Side-chain replacements in a minibinder for a Pseudoalteromonas phage protein

The target is a phage protein from Pseudoalteromonas, possibly a single domain of it.

Target sequence: MADINKLVNNIKTIVKDNQIPLNKLMTPDFISSHTKYNDFDSLLAGGGFEITDEKQFNLFPSNDWEAYITRQTQFISWREMRMRAMVIYVGYQITLDD

Starting binder, the first baseline: MRERIEELMDELVEISDQPGRPSDERIDRIVSLIYEILELAEDLDPDELYELARELWERVDDGSWRVPNYAGLLAALIYFAAEKRERRR

Here is the predicted structure of the unmutated complex.
């Protein structure tokens, strides 16, 4: 209850950004906690996926990517992995001291 | 109660589905929608909160590599609230 004003201010800051790029969510800490790889680039390389620019991200996800993620992590889907990463990101943002 | 939450979620998804930087008025409305949904969701138990967050995420996630801030933010906040309540049990 006492933190509601702080929560509202933090929400306004997050909403202002409009979009959060996937690479900001897939941090080294998140990747190393849920896979055997140290960071997102290593996870991609481990499966033979190469990202040279953001346009190639639109060619992913694919059935191959989906199968790779569900076998490399405990998540039931790529969608669940993205949701969990977002939950962690937002939790970090709303716990920042003013 | 659930019907009211669904109405608010529908409005949040619609207002969030606009490209570009939102105006101050749109930001205020988005924040108001998020706050009202969270207030109504206060009576839900953790399992109901997880289900609500997952439903919202499924409505807005188009499989792209970019994540919509507003609806994704609400889904994350609902998950966060569910985890806090589960810890209190």
């Amino acid at each position: 209850m006492a933190d509601i004003n702080k929560l509202v201010n933090n929400i306004k800051t997050i909403v202002k950004d409009n979009q959060i790029p996937l690479n900001k969510l897939m941090t080294p800490d998140f990747i190393s906690s849920h896979t055997k790889y140290n960071d997102f680039d290593s996870l991609l390389a481990g499966g033979g996926f190469e990202i040279t620019d953001e346009k190639q991200f639109n060619l992913f996800p694919s059935n191959d990517w989906e199968a790779y993620i569900t076998r490399q992590t405990q998540f039931i889907s790529w969608r669940e992995m993205r949701m969990r990463a977002m939950v962690i990101y937002v939790g970090y943002q709303i716990t920042l001291d003013d | 109660m659930r019907e009211r939450i669904e109405e608010l979620m529908d409005e949040l998804v619609e207002i969030s589905d606009q490209p570009g930087r939102p105006s101050d008025e749109r930001i205020d409305r988005i924040v108001s929608l998020i706050y009202e949904i969270l207030e109504l969701a206060e009576d839900l138990d953790p399992d109901e909160l997880y289900e609500l967050a997952r439903e919202l995420w499924e409505r807005v996630d188009d499989g792209s590599w970019r994540v919509p801030n507003y609806a994704g933010l609400l889904a994350a906040l609902i998950y966060f609230a569910a985890e806090k309540r589960e810890r209190r049990r």

Nothing here is measured in a laboratory: every structure and outcome is a computed prediction.

Trial 1. Problem: What follows from I30→V + A76→K, in the binder's helices 2 and 4? Solution: The modelled interface deteriorates. Binder A76 originally rests against target M86 and V87, while I30 has no lasting contact. The variant cannot be placed reliably. A long, charged lysine may suit that nonpolar patch poorly, although the two effects cannot be separated.

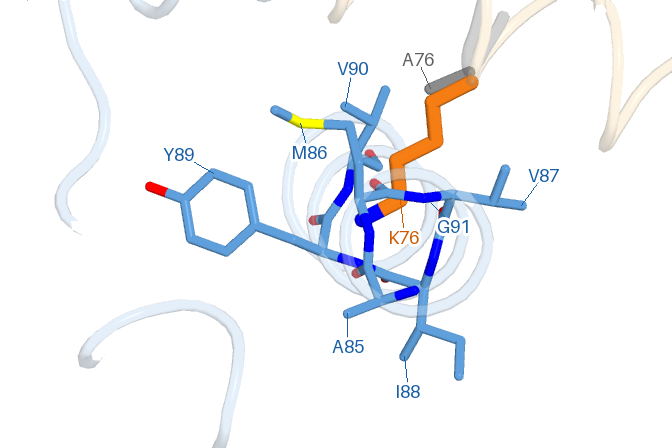
A76→K overlaid on the baseline pose near target M86, V87 and V90, with the old side chain gray, the new one orange and target residues blue. Throughout, dashed lines are the polar contacts of just the one model drawn; the text goes by what most predictions agree on, which may be fewer bonds.

Trial 2. Problem: How does P68→Q, in the loop before binder helix 4, fare? Solution: It is computed to be unfavorable. P68 has no regular target partner and the variant's position is uncertain, so contacts offer no explanation. Proline's rigidity may help shape the loop.

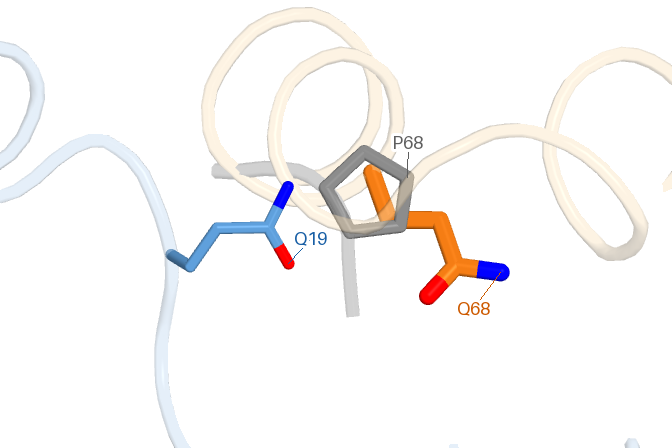
P68→Q overlaid on the baseline pose near target Q19.

Trial 3. Problem: What does A76→Q do alone in binder helix 4? Solution: The modelled interface deteriorates. Again no dependable pose emerges. Glutamine is uncharged but, like lysine, long and polar, which suggests that the space against target M86 and V87 suits a small, nonpolar side chain.

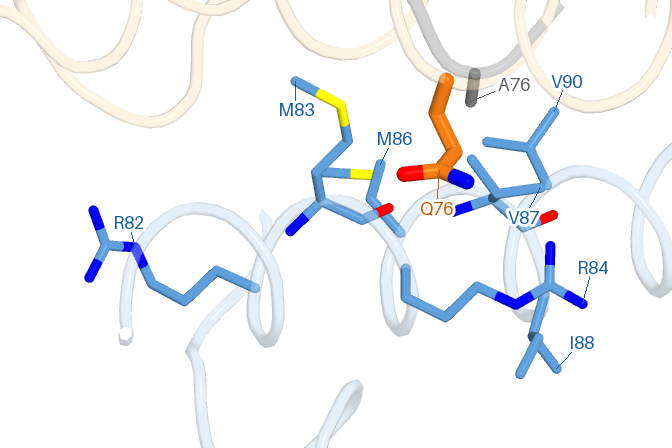
A76→Q overlaid on the baseline pose near target M83, M86 and V87.

Trial 4. Problem: What is the effect of R66→Y + N69→S, in the binder's loop and the start of helix 4? Solution: The modelled interface improves greatly, and this becomes the baseline. Both old residues only graze the target. Binder Y66 now lies against target Q19 and F57, and its backbone hydrogen-bonds to target R82. Binder S69 touches target V15 and hydrogen-bonds to the backbone of target N18. A broad ring and a short hydroxyl side chain plausibly seat this segment more closely, but neither can be credited alone.

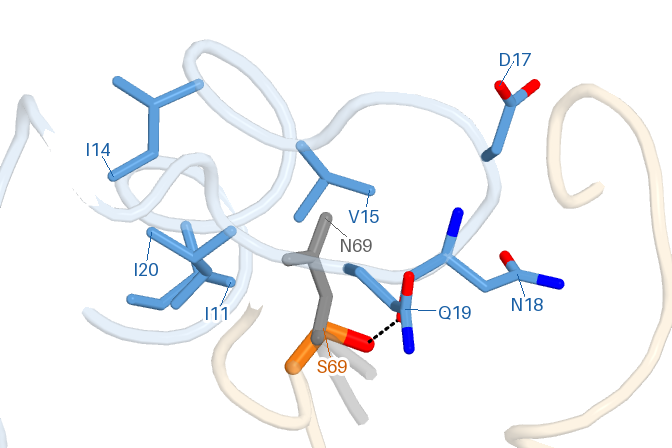
N69→S near target V15, N18 and Q19.

Trial 5. Problem: How does the design respond to Y35→N in binder helix 2? Solution: The replacement is computed to be unfavorable. Tyrosine covers target M1 and I4 and hydrogen-bonds to the I4 backbone, whereas asparagine holds no steady contact. The pose shifts, and binder I27 and I30 leave target V8. The ring probably anchors this helix.

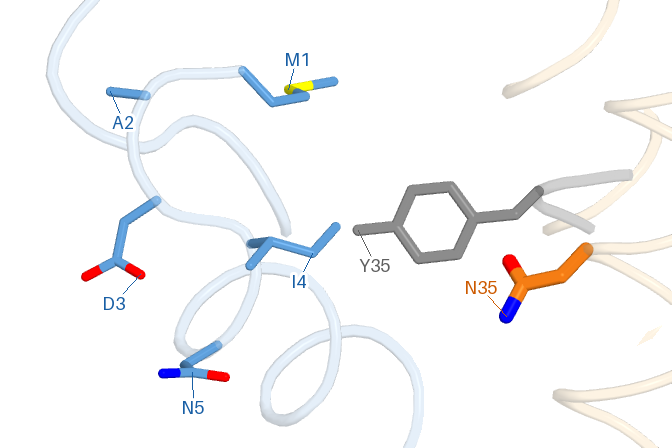
Y35→N beside target M1 and I4.

Trial 6. Problem: What comes of A53→D in binder helix 3? Solution: The modelled interface deteriorates sharply. Either residue only brushes target M83, so direct contacts explain little. The pose moves and binder helix 2 loses packing against target I4 and V8. A charge near the nonpolar methionine, or disturbance of the binder's own fold, could be responsible.

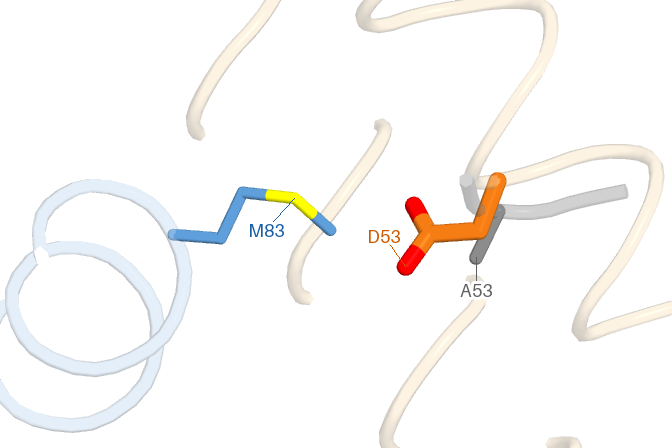
A53→D near target M83.

Trial 7. Problem: What happens with D61→H + A75→R, in a binder loop and helix 4? Solution: The pair is computed to be strongly unfavorable. Binder D61 forms salt bridges with target R79 and R82, while A75 scarcely reaches target M83. The variant has no reliable placement. Losing the negative charge, adding a bulky arginine, or both may be the cause.

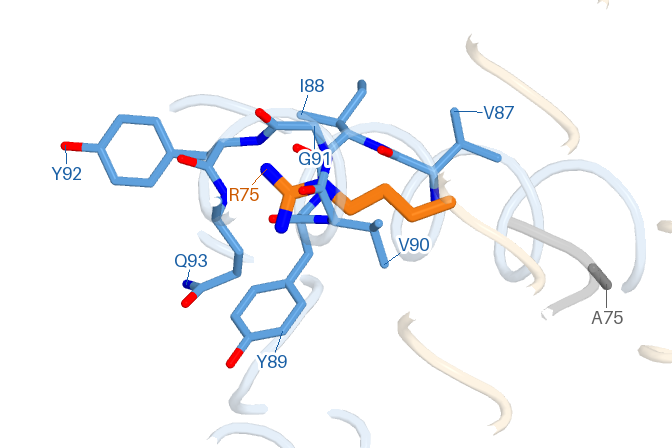
A75→R overlaid on the baseline pose near target V87, V90 and G91.

Trial 8. Problem: How do the binder loop replacements P22→D + W65→F compare with the baseline? Solution: The modelled interface is essentially unchanged, and the baseline stays. Binder D22 makes packing and a backbone hydrogen bond with target K12, which proline hardly touches. Binder F65 keeps tryptophan's contacts with target I51, P61, W65 and W78, but lacks its hydrogen bonds to the backbone of target Q56 and L59. Gains and losses may cancel.

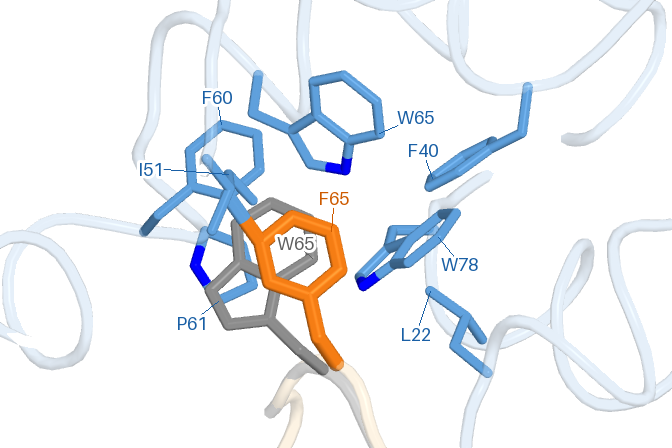
Binder W65→F among target L22, I51, F60, P61 and W78.

Trial 9. Problem: What results from D62→R + F80→L, in a binder loop and helix 4? Solution: The modelled interface improves, and both are carried forward. Binder position 62 trades contact with target F60 for a glancing touch on target Q19. Binder L80 keeps phenylalanine's contact with target G91, gives up I94 and gains V87 and V90. Branched leucine may nest well between those valines, though its share of the gain is unknown.

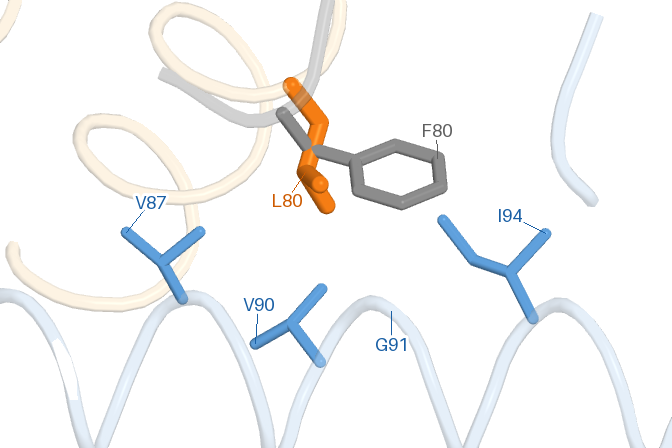
F80→L beside target V87, V90, G91 and I94.

Trial 10. Problem: What if two binder tyrosines, in helix 2 and a loop, change through Y35→R + Y66→R? Solution: This is computed to be unfavorable. Binder R35 reaches target I4 and V8 but loses M1 and the backbone hydrogen bond. Binder R66 exchanges packing on target P21 for a salt bridge with target E54. That new charge pair apparently cannot offset the losses, although neither replacement is isolated.

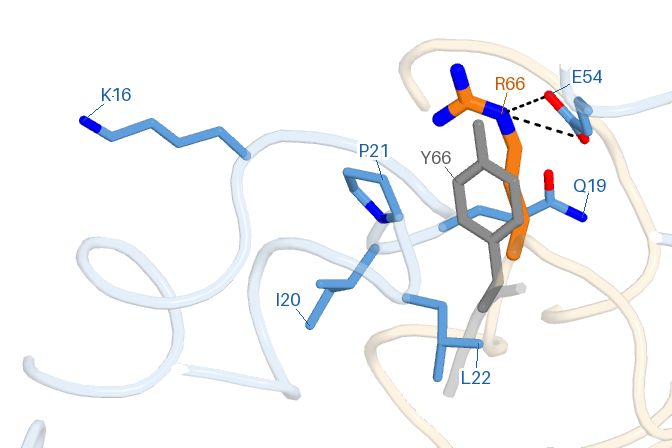
Y66→R near target Q19, P21 and E54.

Trial 11. Problem: What does W65→Y do in the binder's loop? Solution: It is computed to be favorable and joins the baseline. Tyrosine retains tryptophan's contacts with target L22 and F57, including the backbone pairing with L22. It leaves target I51, W65 and W78 for P21, N23 and E54, hydrogen-bonding to N23 and, through its backbone, to N58. A ring with a hydroxyl, which phenylalanine lacks, seems suited to this partly polar surface.

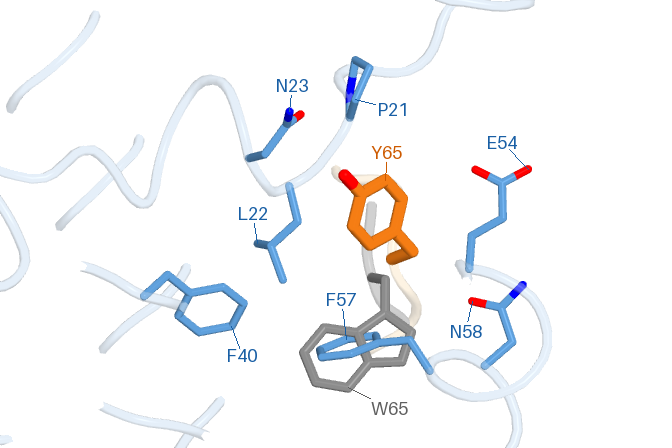
Binder W65→Y among target L22, N23, E54, F57 and N58.

Trial 12. Problem: How does R54→E + Y79→H, in binder helices 3 and 4, turn out? Solution: The modelled interface deteriorates markedly. Binder position 54 loses its salt bridge with target E80 and most contact with target M83. Binder H79 touches only target V87, whereas tyrosine also covers M83 and R84. Charge reversal and a smaller ring may both contribute.

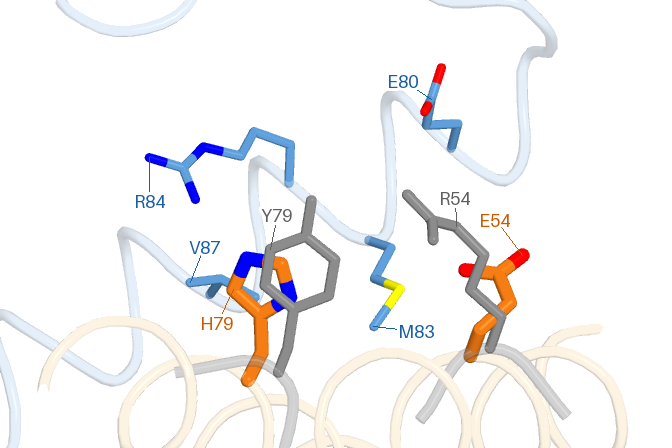
Y79→H and R54→E near target E80, M83, R84 and V87.

Trial 13. Problem: What is the outcome of V31→T + Y70→A in binder helices 2 and 4? Solution: The pair is computed to be unfavorable. Binder V31 sits against target I4, N5 and V8, while the more polar threonine meets I11 instead. Binder Y70 spans target V8, I11, K12 and N18, but alanine just skims V15. Reduced nonpolar coverage of this target helix is a likely cause.

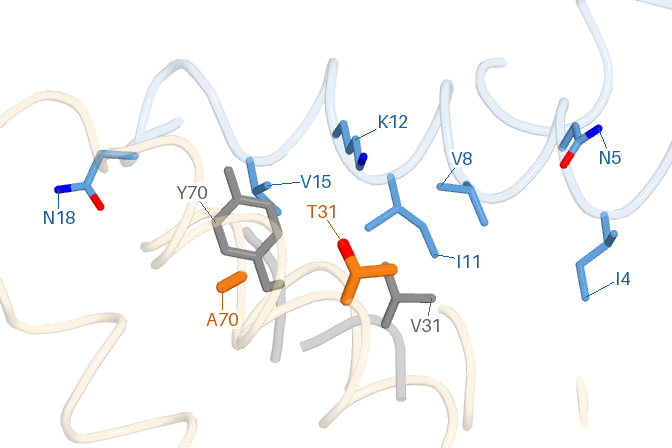
V31→T and Y70→A near target I4, V8, I11, K12 and N18.

Trial 14. Problem: How does Y35→E fare in binder helix 2? Solution: The modelled interface deteriorates severely. Glutamate touches target V8 but loses tyrosine's packing on target M1 and I4, along with the backbone hydrogen bond. Binder V31 also leaves target I4 and N5. A charged chain appears a poor substitute for a ring on this largely nonpolar patch.

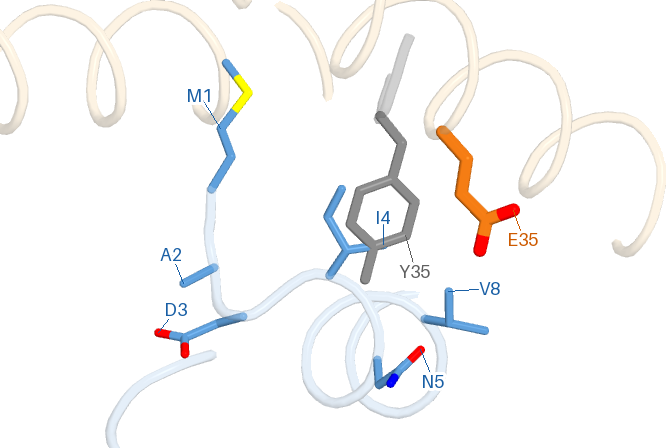
Y35→E near target M1, I4 and V8.

Trial 15. Problem: What follows from R54→E + R62→E, in binder helix 3 and the next loop? Solution: Together they are computed to be highly unfavorable. Binder position 54 gives up target E80 and M83, while position 62 starts with no stable contact. Both glutamates form salt bridges with target R79, yet the pose shifts and binder helix 2 loses contacts with target I4 and V8. The new bridges may come at the expense of packing elsewhere.

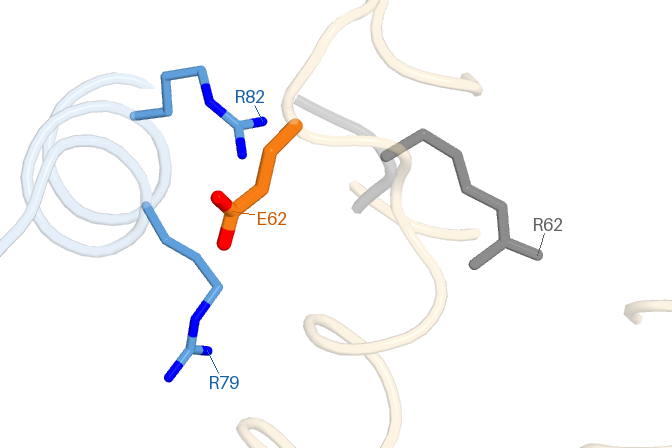
R62→E near target R79 and R82.

Trial 16. Problem: What does the binder loop replacement R62→E do by itself? Solution: The modelled interface deteriorates greatly. Neither side chain holds a target contact, so local interactions do not explain this. Elsewhere, binder G20 loses its backbone hydrogen bond to target N18, and binder I34 leaves target I4. An indirect effect on loop shape or charge balance is possible.

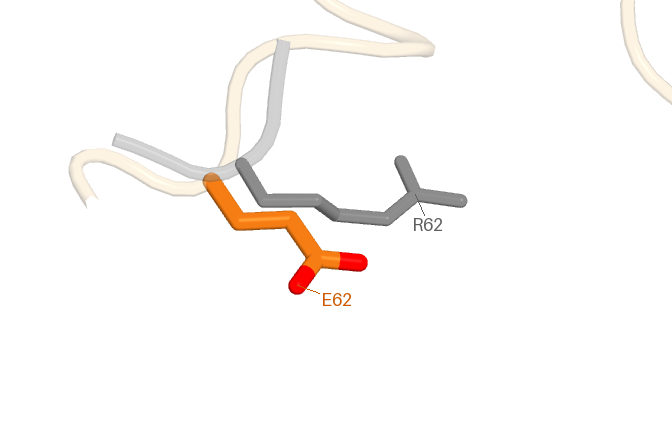
R62→E, with no target residue near enough to be drawn.

Trial 17. Problem: What about E58→D + R62→E, in binder helix 3 and the adjoining loop? Solution: The combination is computed to be very unfavorable. Binder D58 forms a salt bridge with target R79, where glutamate simply packs, and position 62 still lacks a partner. Since R62→E alone causes a large decline, the effect of aspartate remains unclear.

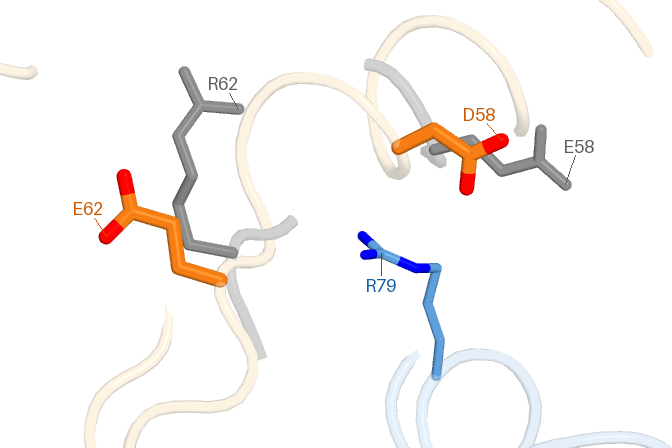
E58→D and R62→E, shown with target R79.

Trial 18. Problem: How does the design respond to V31→T + Y35→V, both in binder helix 2? Solution: The modelled interface deteriorates steeply. Binder T31 keeps target V8 and gains I11 but loses I4 and N5. Binder V35 only grazes target I4 and I11, lacking tyrosine's hold on M1 and its hydrogen bond. Nonpolar character without reach may be insufficient here, though threonine could share the blame.

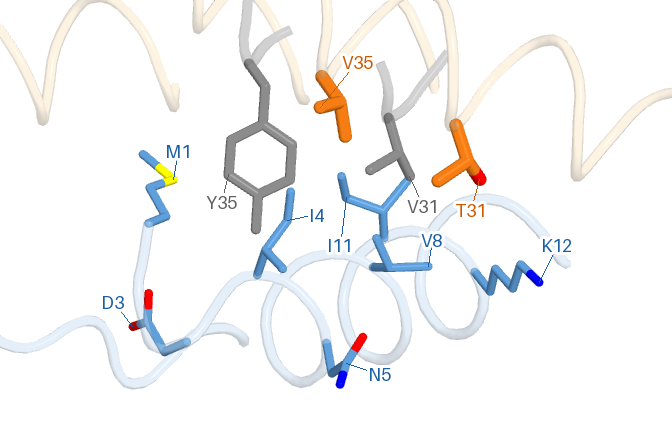
Y35→V and V31→T near target M1, I4, V8 and I11.

The best design is the baseline from trial 11, carrying D62→R + W65→Y + R66→Y + N69→S + F80→L. Its modelled interface is greatly improved over the start and is predicted with confidence.

Final sequence: MRERIEELMDELVEISDQPGRPSDERIDRIVSLIYEILELAEDLDPDELYELARELWERVDRGSYYVPSYAGLLAALIYLAAEKRERRR

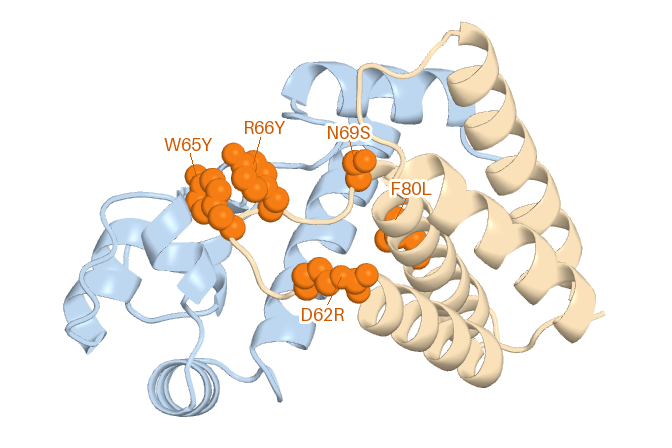
The whole final complex, with the target pale blue, the binder pale orange and side chains that differ from the start as orange spheres.

The predictions favor a binder that covers two largely nonpolar target patches. At target M1, I4, V8 and I11, they favor nonpolar binder I27 and V31 with aromatic Y35 and Y70, and every variant lacking Y35 fares worse. At target M83, M86, V87 and V90, the favored design uses large rings in binder W57 and Y79, aliphatic L73, L77 and L80, and a small A76.

Along target N18 to N23 and E54 to N58, the predictions favor rings and hydroxyls that pack and hydrogen-bond: binder Y65, Y66 and S69, the last two adopted as a pair. The favored design also pairs binder R54 with target E80 and binder D61 with target R82, though neither is changed alone.

The predictions disfavor long polar side chains at binder position 76, aspartate at 53, glutamine in place of P68 and glutamate in place of R62, even though the last three positions barely meet the target. They also argue against gaining a salt bridge at the cost of established packing.